Antibody Fv design against a possible sterol transfer protein from Rhodococcus

Target sequence, possibly a single domain of the protein: MTKQLLSEEWIKEYGELWNTTPETTEGTSDLTVTIVYRVAEDTDNRRAQINLENGEVVYAGAVQEDKEPDFTLTAKLDVWRQFADGKLRAQRAIMMKKLKFDGPLMVALSHLSGLEAALGLFGRVTETEWS

Starting Fv, with the heavy and light chains each numbered sequentially: VH: QVQLQQSDAELVKPGASVKISCKASGYNFDFSPIHWVKQKPEQGLEWIGYILRLSGVTKYNEKFKGKATLTADKSSSTAYMQLNSLTSEDSAVYFCKMNLRHYWGQGTTLTVSS VL: DIVMTQSQKFMSTSLGNRVSVTCKASQNVYSYLAWFQQKPGQSPKTLIYSASKRHSGVPDRFTGSGSGTDFTLTINNVQSEDLAEYFCQQLSTLPYTFGGGTKLEIK

Predicted structure:
Amino acid sequence: MTKQLLSEEWIKEYGELWNTTPETTEGTSDLTVTIVYRVAEDTDNRRAQINLENGEVVYAGAVQEDKEPDFTLTAKLDVWRQFADGKLRAQRAIMMKKLKFDGPLMVALSHLSGLEAALGLFGRVTETEWS
Amino acid sequence: QVQLQQSDAELVKPGASVKISCKASGYNFDFSPIHWVKQKPEQGLEWIGYILRLSGVTKYNEKFKGKATLTADKSSSTAYMQLNSLTSEDSAVYFCKMNLRHYWGQGTTLTVSS
Amino acid sequence: DIVMTQSQKFMSTSLGNRVSVTCKASQNVYSYLAWFQQKPGQSPKTLIYSASKRHSGVPDRFTGSGSGTDFTLTINNVQSEDLAEYFCQQLSTLPYTFGGGTKLEIK
């Protein structure tokens, strides 16, 4: 059974995978932040949130409306698929305006390898529906 | 702190099945996968697989497909490993562990004897 | 499967000495390697993760080094409580394989 990208079922598996993956947990080990992922120009308004404590996911689910996220990453559906396929790097995507990055840029740059791994995890979630 | 508490040692006959439990306490572990490891004295440590407890997704070492079945109970923070069609080769200590920087359970000794 | 080789199965040393336990991977595992200590009758205890990072509560006399295929656990100022077996495990590629272990004896 497929899971729509950034659905509740999708983001739960994503968060669990994050916690098995040294590239994400260790690459973000000094971050306690909230991250929202969004699909741009999307009729379904797909979005989801993860909360990190010292690089580990402790929440993965619907966007929590009571607090501004520390980071918001917005991209069109086909761009998310390119990250999942390993065909696109975050810095290049930001420079080409394919990925809109809202948040403290210097913090993101100091953890770039961890955040790159986070984007690559989009390809590890099983049975993702890309339509 | 974090504790992984495993079920008690088992003495079983060949051909039976056993279900070993692993309960996490002292921290919210909803998103922390549980890994399982087999240890025999002369053969060292073997990774069996993991379970993503919320999504139910499992990954197995090919050597243990059909032998081990991993499940989880979301409401009790408990993971389970069932071992089927037991033989003397399954006699070992079985550990659960959390990811990366995390803890090992105390181990469950399984003895398969006629 | 990635083969993890600990070529020394037994090592003997004296209190206060420095010892090095080695672990070699059959292919690149980057820095995704952990070291565990196991005392007789006990479960393993994580010492080092990510090749060089100490787990919480581990004394600084334990250090990990290396990347790629060649890794070393170094124990400085060996203490009597370090009598144990030491294992490496790669966490790069499924299945997550372990080394065969190195038993440390203290004279």

All structures and binding changes described here were computed, and none was confirmed by experiment.

Candidate 1 carried heavy L52R + heavy L100Q. Heavy L52, in CDR-H2, had rested against E16 and L17 on a target helix, and heavy L100, in CDR-H3, against target T25. Predicted binding after these mutations was far worse than that of the starting design, which remained the baseline. No reliable complex could be modelled. Both mutations put polar groups where leucines had made nonpolar contacts, a plausible cause, but their effects could not be separated.

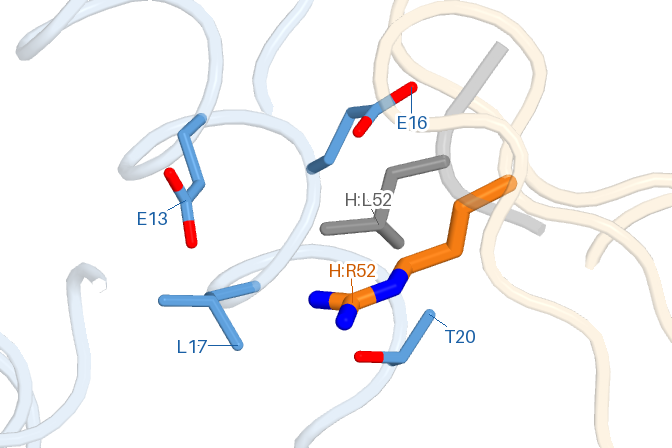
Heavy L52R near target E13, E16, L17 and T20, with the old side chain in gray, the new one in orange and target residues in blue. Throughout, dashed lines are the polar contacts of just the one model drawn; only those that persist from model to model count as bonds in the text.

Candidate 2 carried heavy S55Y. This CDR-H2 serine had touched target E13 and hydrogen-bonded to target E16 through both its backbone and its side chain. Computed binding deteriorated sharply versus the baseline, and the mutation was dropped. The model found no trustworthy placement for the Fv. Serine holds its hydroxyl close to the backbone, where both can engage the same glutamate, and a tyrosine ring probably broke that arrangement and crowded the helix.

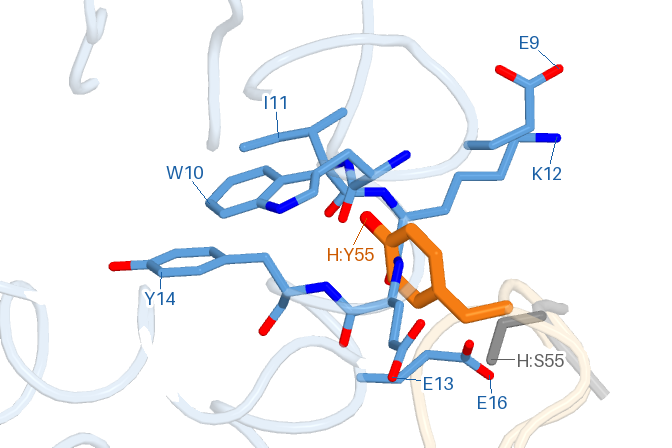
Heavy S55Y, with the variant laid onto the earlier design's pose, beside target E9 to Y14 and E16.

Candidate 3 carried heavy L54Y + heavy R101L. Heavy L54 had lain against target K12 and E16, with a backbone hydrogen bond to E16, while heavy R101 had formed a salt bridge with E56 on a target strand. The pair pushed predicted binding downward and was not kept. Heavy Y54 preserved the leucine's contacts and heavy N28 reached target V58, but heavy L101 had no lasting partner. The lost salt bridge was the most visible change, although a cost from the bulkier tyrosine could not be excluded.

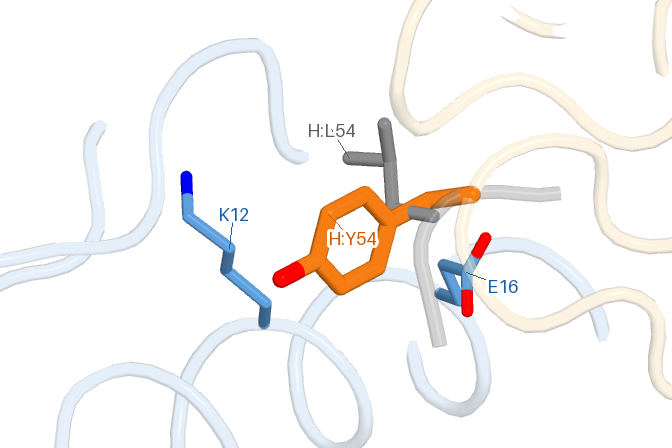
Heavy L54Y with target K12 and E16.

Candidate 4 carried heavy L54D alone, replacing the leucine that sat against target K12 and E16. Binding was predicted to be far worse than that of the baseline, which stood. No dependable bound structure emerged. Aspartate might in principle pair with K12, but it also brings a negative charge next to E16 and gives up the leucine's nonpolar surface. Those penalties probably dominated.

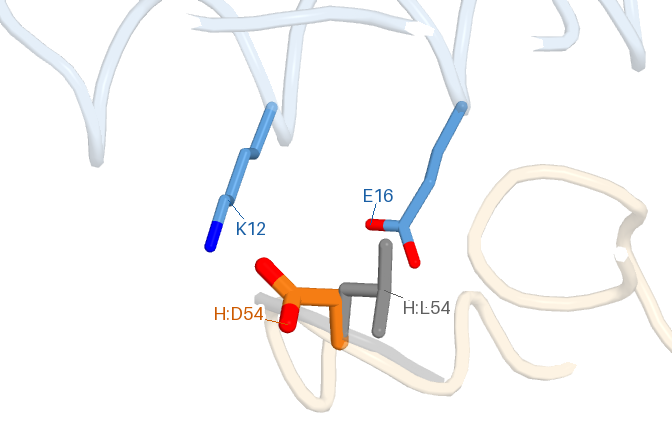
Heavy L54D with target K12 and E16.

Candidate 5 carried heavy N99G. This CDR-H3 asparagine had hydrogen-bonded to the backbone of target N19. Modelled binding improved, and the candidate became the baseline. Heavy G99 made no persistent contact itself, but neighbouring heavy L100 now lay against target N19. Removing the side chain may have given the loop room or flexibility that was worth more than the hydrogen bond.

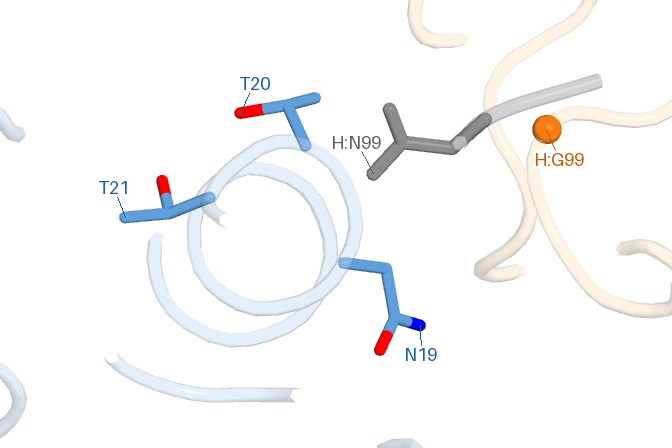
Heavy N99G with target N19, T20 and T21.

Candidate 6 carried light Y30N, at a CDR-L1 tyrosine that had no regular contact with the target. The mutation left predicted binding about where it was and was not carried forward. The asparagine did not engage the target either, so the position appeared to lie outside the interface.

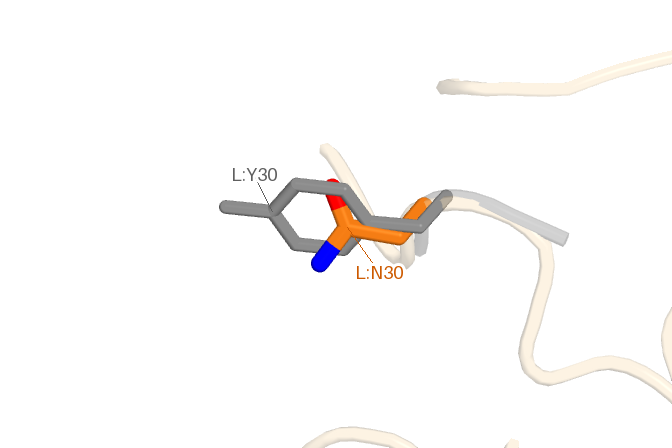
Light Y30N, with no target residue close enough to be drawn.

Candidate 7 carried heavy F31H + light S50K. Heavy F31, in CDR-H1, had fitted between target helix residues K12 and G15 and strand residues V57 to A60, with its backbone hydrogen-bonded to target N19. Light S50, in CDR-L2, had hydrogen-bonded to target E26. Predicted binding was far worse than that of the baseline, and both mutations were discarded.

Heavy H31 kept the N19 bond, stayed against target V57 to Y59 and bonded to the V58 backbone, but lost K12, G15 and A60. Light K50 touched target E26 and bonded to its backbone without forming a salt bridge, while light Y32 lost its contact with E26. A polar ring probably suited the largely nonpolar heavy 31 site poorly, though the lysine may also have contributed.

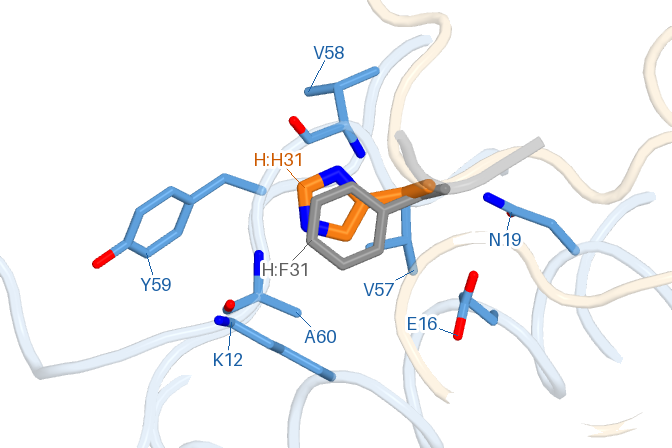
Heavy F31H with target K12, E16, N19 and V57 to A60.

Candidate 8 carried heavy P33G + heavy L52R. The CDR-H1 proline had sat against target N19 and T20, and the leucine against target E16 and L17. Computed binding fell steeply, so the baseline was retained. The Fv shifted on the target, and heavy G33 only grazed T20. Heavy R52 kept the leucine's contacts and hydrogen-bonded to target T20, but came close to the positive charge of target R124. Repulsion there would also fit candidate 1. Arginine was never tried alone at this position, however, and losing proline's contacts and rigidity could have mattered as much.

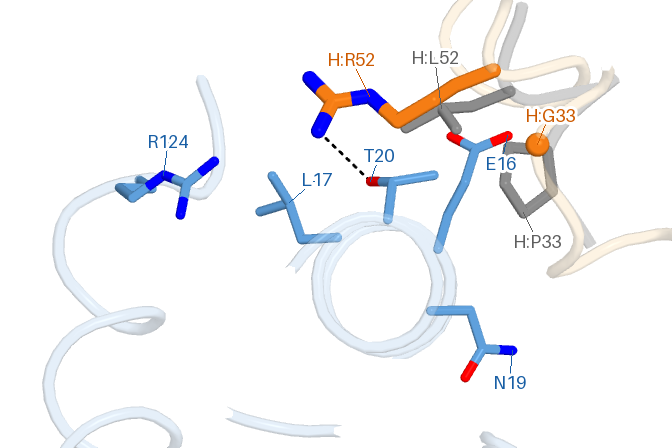
Heavy L52R + heavy P33G with target E16, L17, N19, T20 and R124.

Candidate 9 carried heavy F31L + heavy V57R. The phenylalanine had bridged the target's helix and strand, and the CDR-H2 valine had touched target E13. Together they moved predicted binding neither up nor down, and neither was kept. Heavy L31 retained all of the ring's partners except target G15. Heavy R57 formed a salt bridge with target E13, touched L17 and hydrogen-bonded to the R124 backbone. Meanwhile, heavy L52 lost target L17 and heavy R101 lost its salt bridge to target E56. Gains and losses may have cancelled, with leucine serving as a reasonable nonpolar substitute at heavy 31.

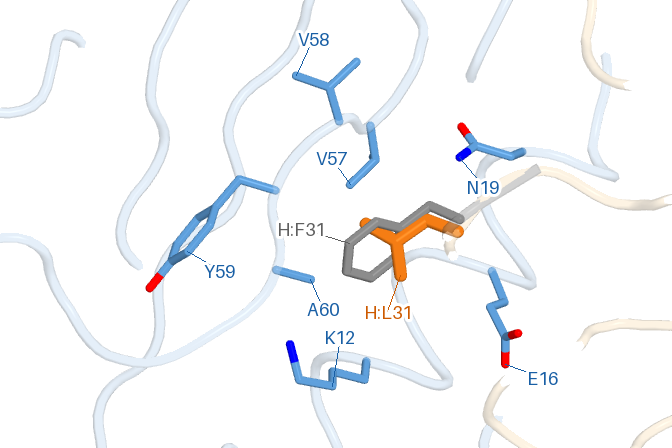
Heavy F31L with target K12, E16, N19 and V57 to A60.

Candidate 10 carried heavy L52M + light Y96Q. The leucine had contacted target E16 and L17, while the CDR-L3 tyrosine had only brushed target T20. Predicted binding was better than that of the baseline, and this candidate replaced it, adding both mutations to heavy N99G.

Heavy M52 stretched along the target helix across E13, E16, L17 and T20, whereas light Q96 had no stable contact. Heavy Y27 now touched and hydrogen-bonded to target E56 as the heavy R101 salt bridge disappeared. Heavy F31 gained target E16, and heavy L100 left target N19. The flexible methionine may have fitted the helix better, or removing the tyrosine may have let the loops settle. This candidate could not distinguish the two.

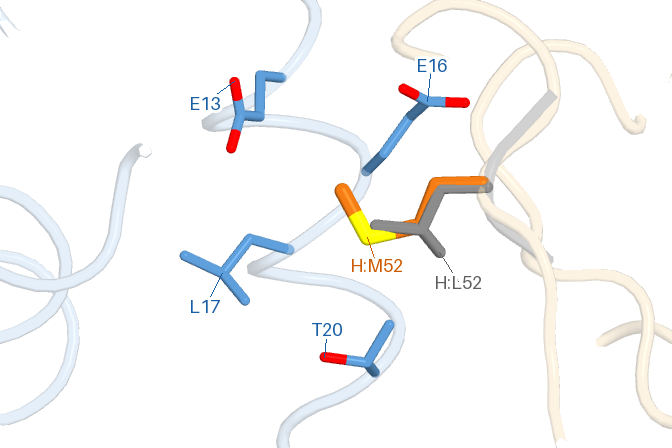
Heavy L52M with target E13, E16, L17 and T20.

Candidate 11 carried heavy R53S. This CDR-H2 arginine had bonded to target E16 through its backbone only. Modelled binding deteriorated greatly, and the arginine stayed. Heavy S53 made the same backbone bond, while heavy L100 regained target N19 and heavy R101 its salt bridge to target E56, so the contacts did not explain the drop. The arginine may have supported the loop's shape or offered a favorable charge near the acidic helix.

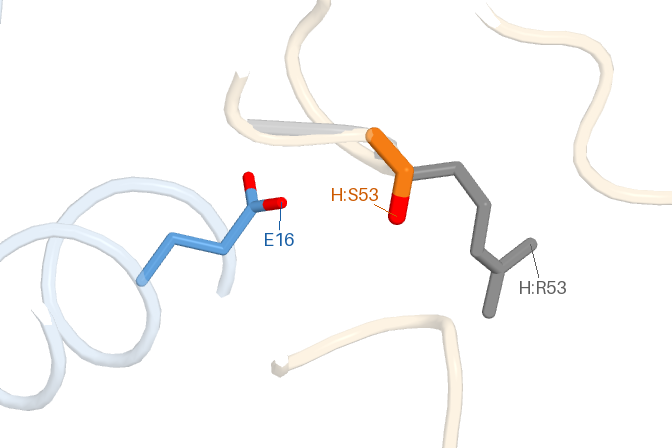
Heavy R53S with target E16.

Candidate 12 carried heavy G99N, restoring asparagine in place of a glycine that had no steady target contact. The reversal lowered predicted binding and was not adopted. Heavy N99 did not recover its original hydrogen bond. At target E56, heavy Y27 gave way to a hydrogen bond from heavy S32 and a salt bridge from heavy R101. As in candidate 5, glycine seemed to matter through its effect on the surrounding loops.

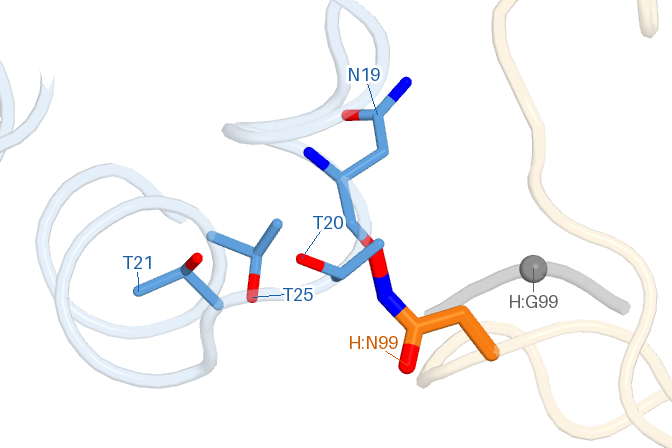
Heavy G99N, with the old binder laid onto the new pose, beside target N19, T20, T21 and T25.

Candidate 13 carried heavy M52L + light Y30N. The methionine had spanned target E13, E16, L17 and T20, and the tyrosine had been clear of the target. Predicted binding was on par with that of the baseline, which was kept. Heavy L52 reached only target E16 and L17, and light N30 made no lasting contact. Methionine's extra reach therefore appeared to add little. This hinted that light Y96Q had contributed to the gain in candidate 10, although it was never tried alone.

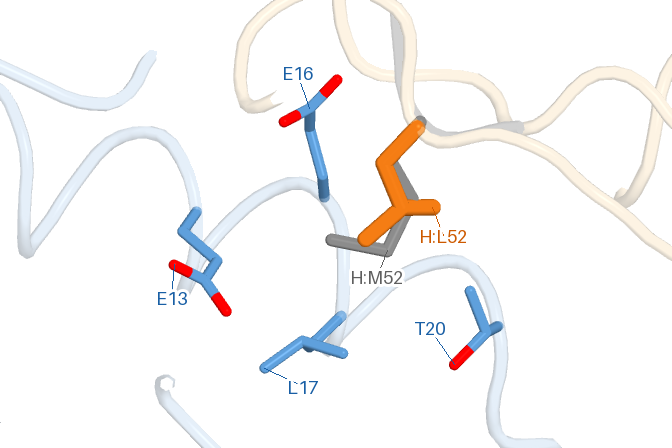
Heavy M52L with target E13, E16, L17 and T20.

Candidate 14 carried heavy G99N + heavy H102K, at two CDR-H3 positions that had not been in steady contact with the target. Computed binding declined versus the baseline, and the pair was dropped. Neither new side chain engaged the target. Heavy R101 formed a salt bridge with target E53, but heavy M52 lost target L17 and T20, and heavy Y27 no longer lay against target E56. Heavy G99N alone had been unfavorable and could account for the result, leaving the lysine's effect uncertain.

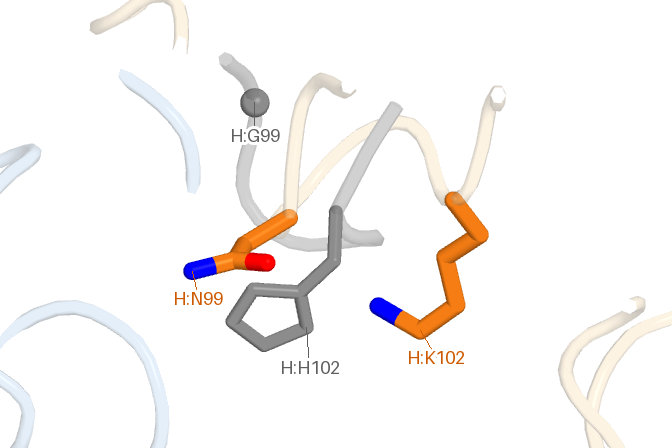
Heavy G99N + heavy H102K, with no target residue close enough to be drawn.

Candidate 15 carried light S31N + light Y32S in CDR-L1. The serine had hydrogen-bonded to target E26, and the tyrosine had covered target P22, E23 and E26. These mutations pushed predicted binding downward and were not retained. Light N31 scarcely reached E26, and light S32 took over the hydrogen bond without replacing the ring's broad contact. Heavy L100 also lost target T25, and heavy R101 replaced heavy Y27 at target E56. Losing the aromatic surface was a likely cause, though it was not isolated.

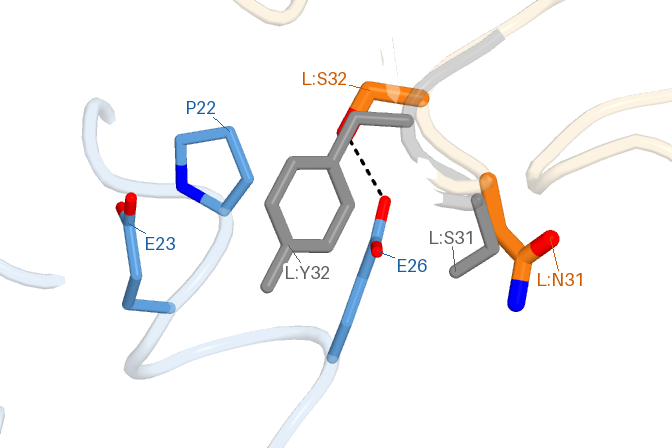
Light Y32S + light S31N with target P22, E23 and E26.

Candidate 16 carried light Y30N alone on the current baseline, where the tyrosine still had no regular target contact. Predicted binding was on par with that of the baseline, and the mutation was left out. The asparagine again stayed away from the target, consistent with candidates 6 and 13.

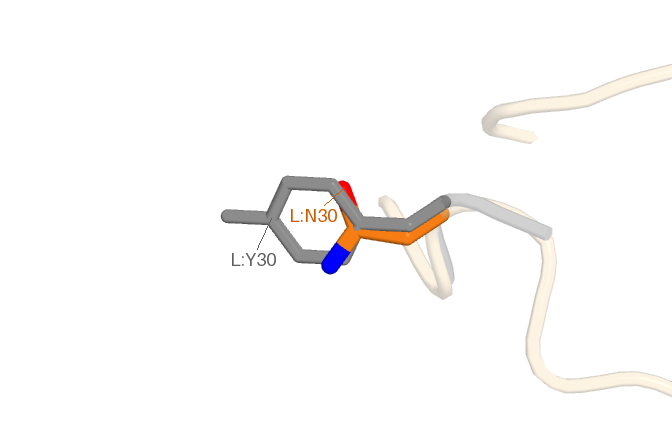
Light Y30N, with no target residue near enough to appear.

The best design overall was candidate 10, which differed from the start by heavy L52M + heavy N99G + light Y96Q. It was predicted to bind far better than the starting Fv, and its interface was modelled with confidence.

Final Fv: VH: QVQLQQSDAELVKPGASVKISCKASGYNFDFSPIHWVKQKPEQGLEWIGYIMRLSGVTKYNEKFKGKATLTADKSSSTAYMQLNSLTSEDSAVYFCKMGLRHYWGQGTTLTVSS VL: DIVMTQSQKFMSTSLGNRVSVTCKASQNVYSYLAWFQQKPGQSPKTLIYSASKRHSGVPDRFTGSGSGTDFTLTINNVQSEDLAEYFCQQLSTLPQTFGGGTKLEIK

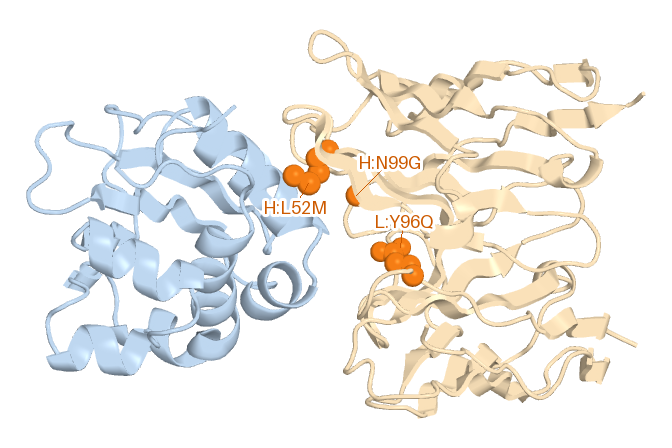
The whole final complex, with the target in pale blue, the Fv in pale orange and the side chains that differ from the start as orange spheres.

On this target, the predictions favored a large nonpolar side chain at heavy 31, between the K12 to E16 stretch of helix and the V57 to A60 strand, with proline retained at heavy 33 against target N19 and T20. CDR-H2 held target E16 through the backbones of heavy 53 to 55. It fared best with methionine or leucine at 52, arginine at 53, leucine at 54 and serine at 55. In CDR-H3, glycine was preferred to asparagine at heavy 99, next to heavy L100 against target T25. Target E56 was met by heavy Y27 and L100 in the final model, so a salt bridge there appeared dispensable. On the light chain, the favored arrangement kept an aromatic ring at 32 over target P22 and E23, serines at 31 and 50 bonded to target E26, and glutamine at 96, while position 30 made little difference.

The predictions argued most clearly against aspartate at heavy 54, tyrosine at heavy 55 and serine at heavy 53. Arginine at heavy 52, histidine at heavy 31, glycine at heavy 33, lysine at light 50 and serine at light 32 also looked worth avoiding, although each was tried only alongside another mutation.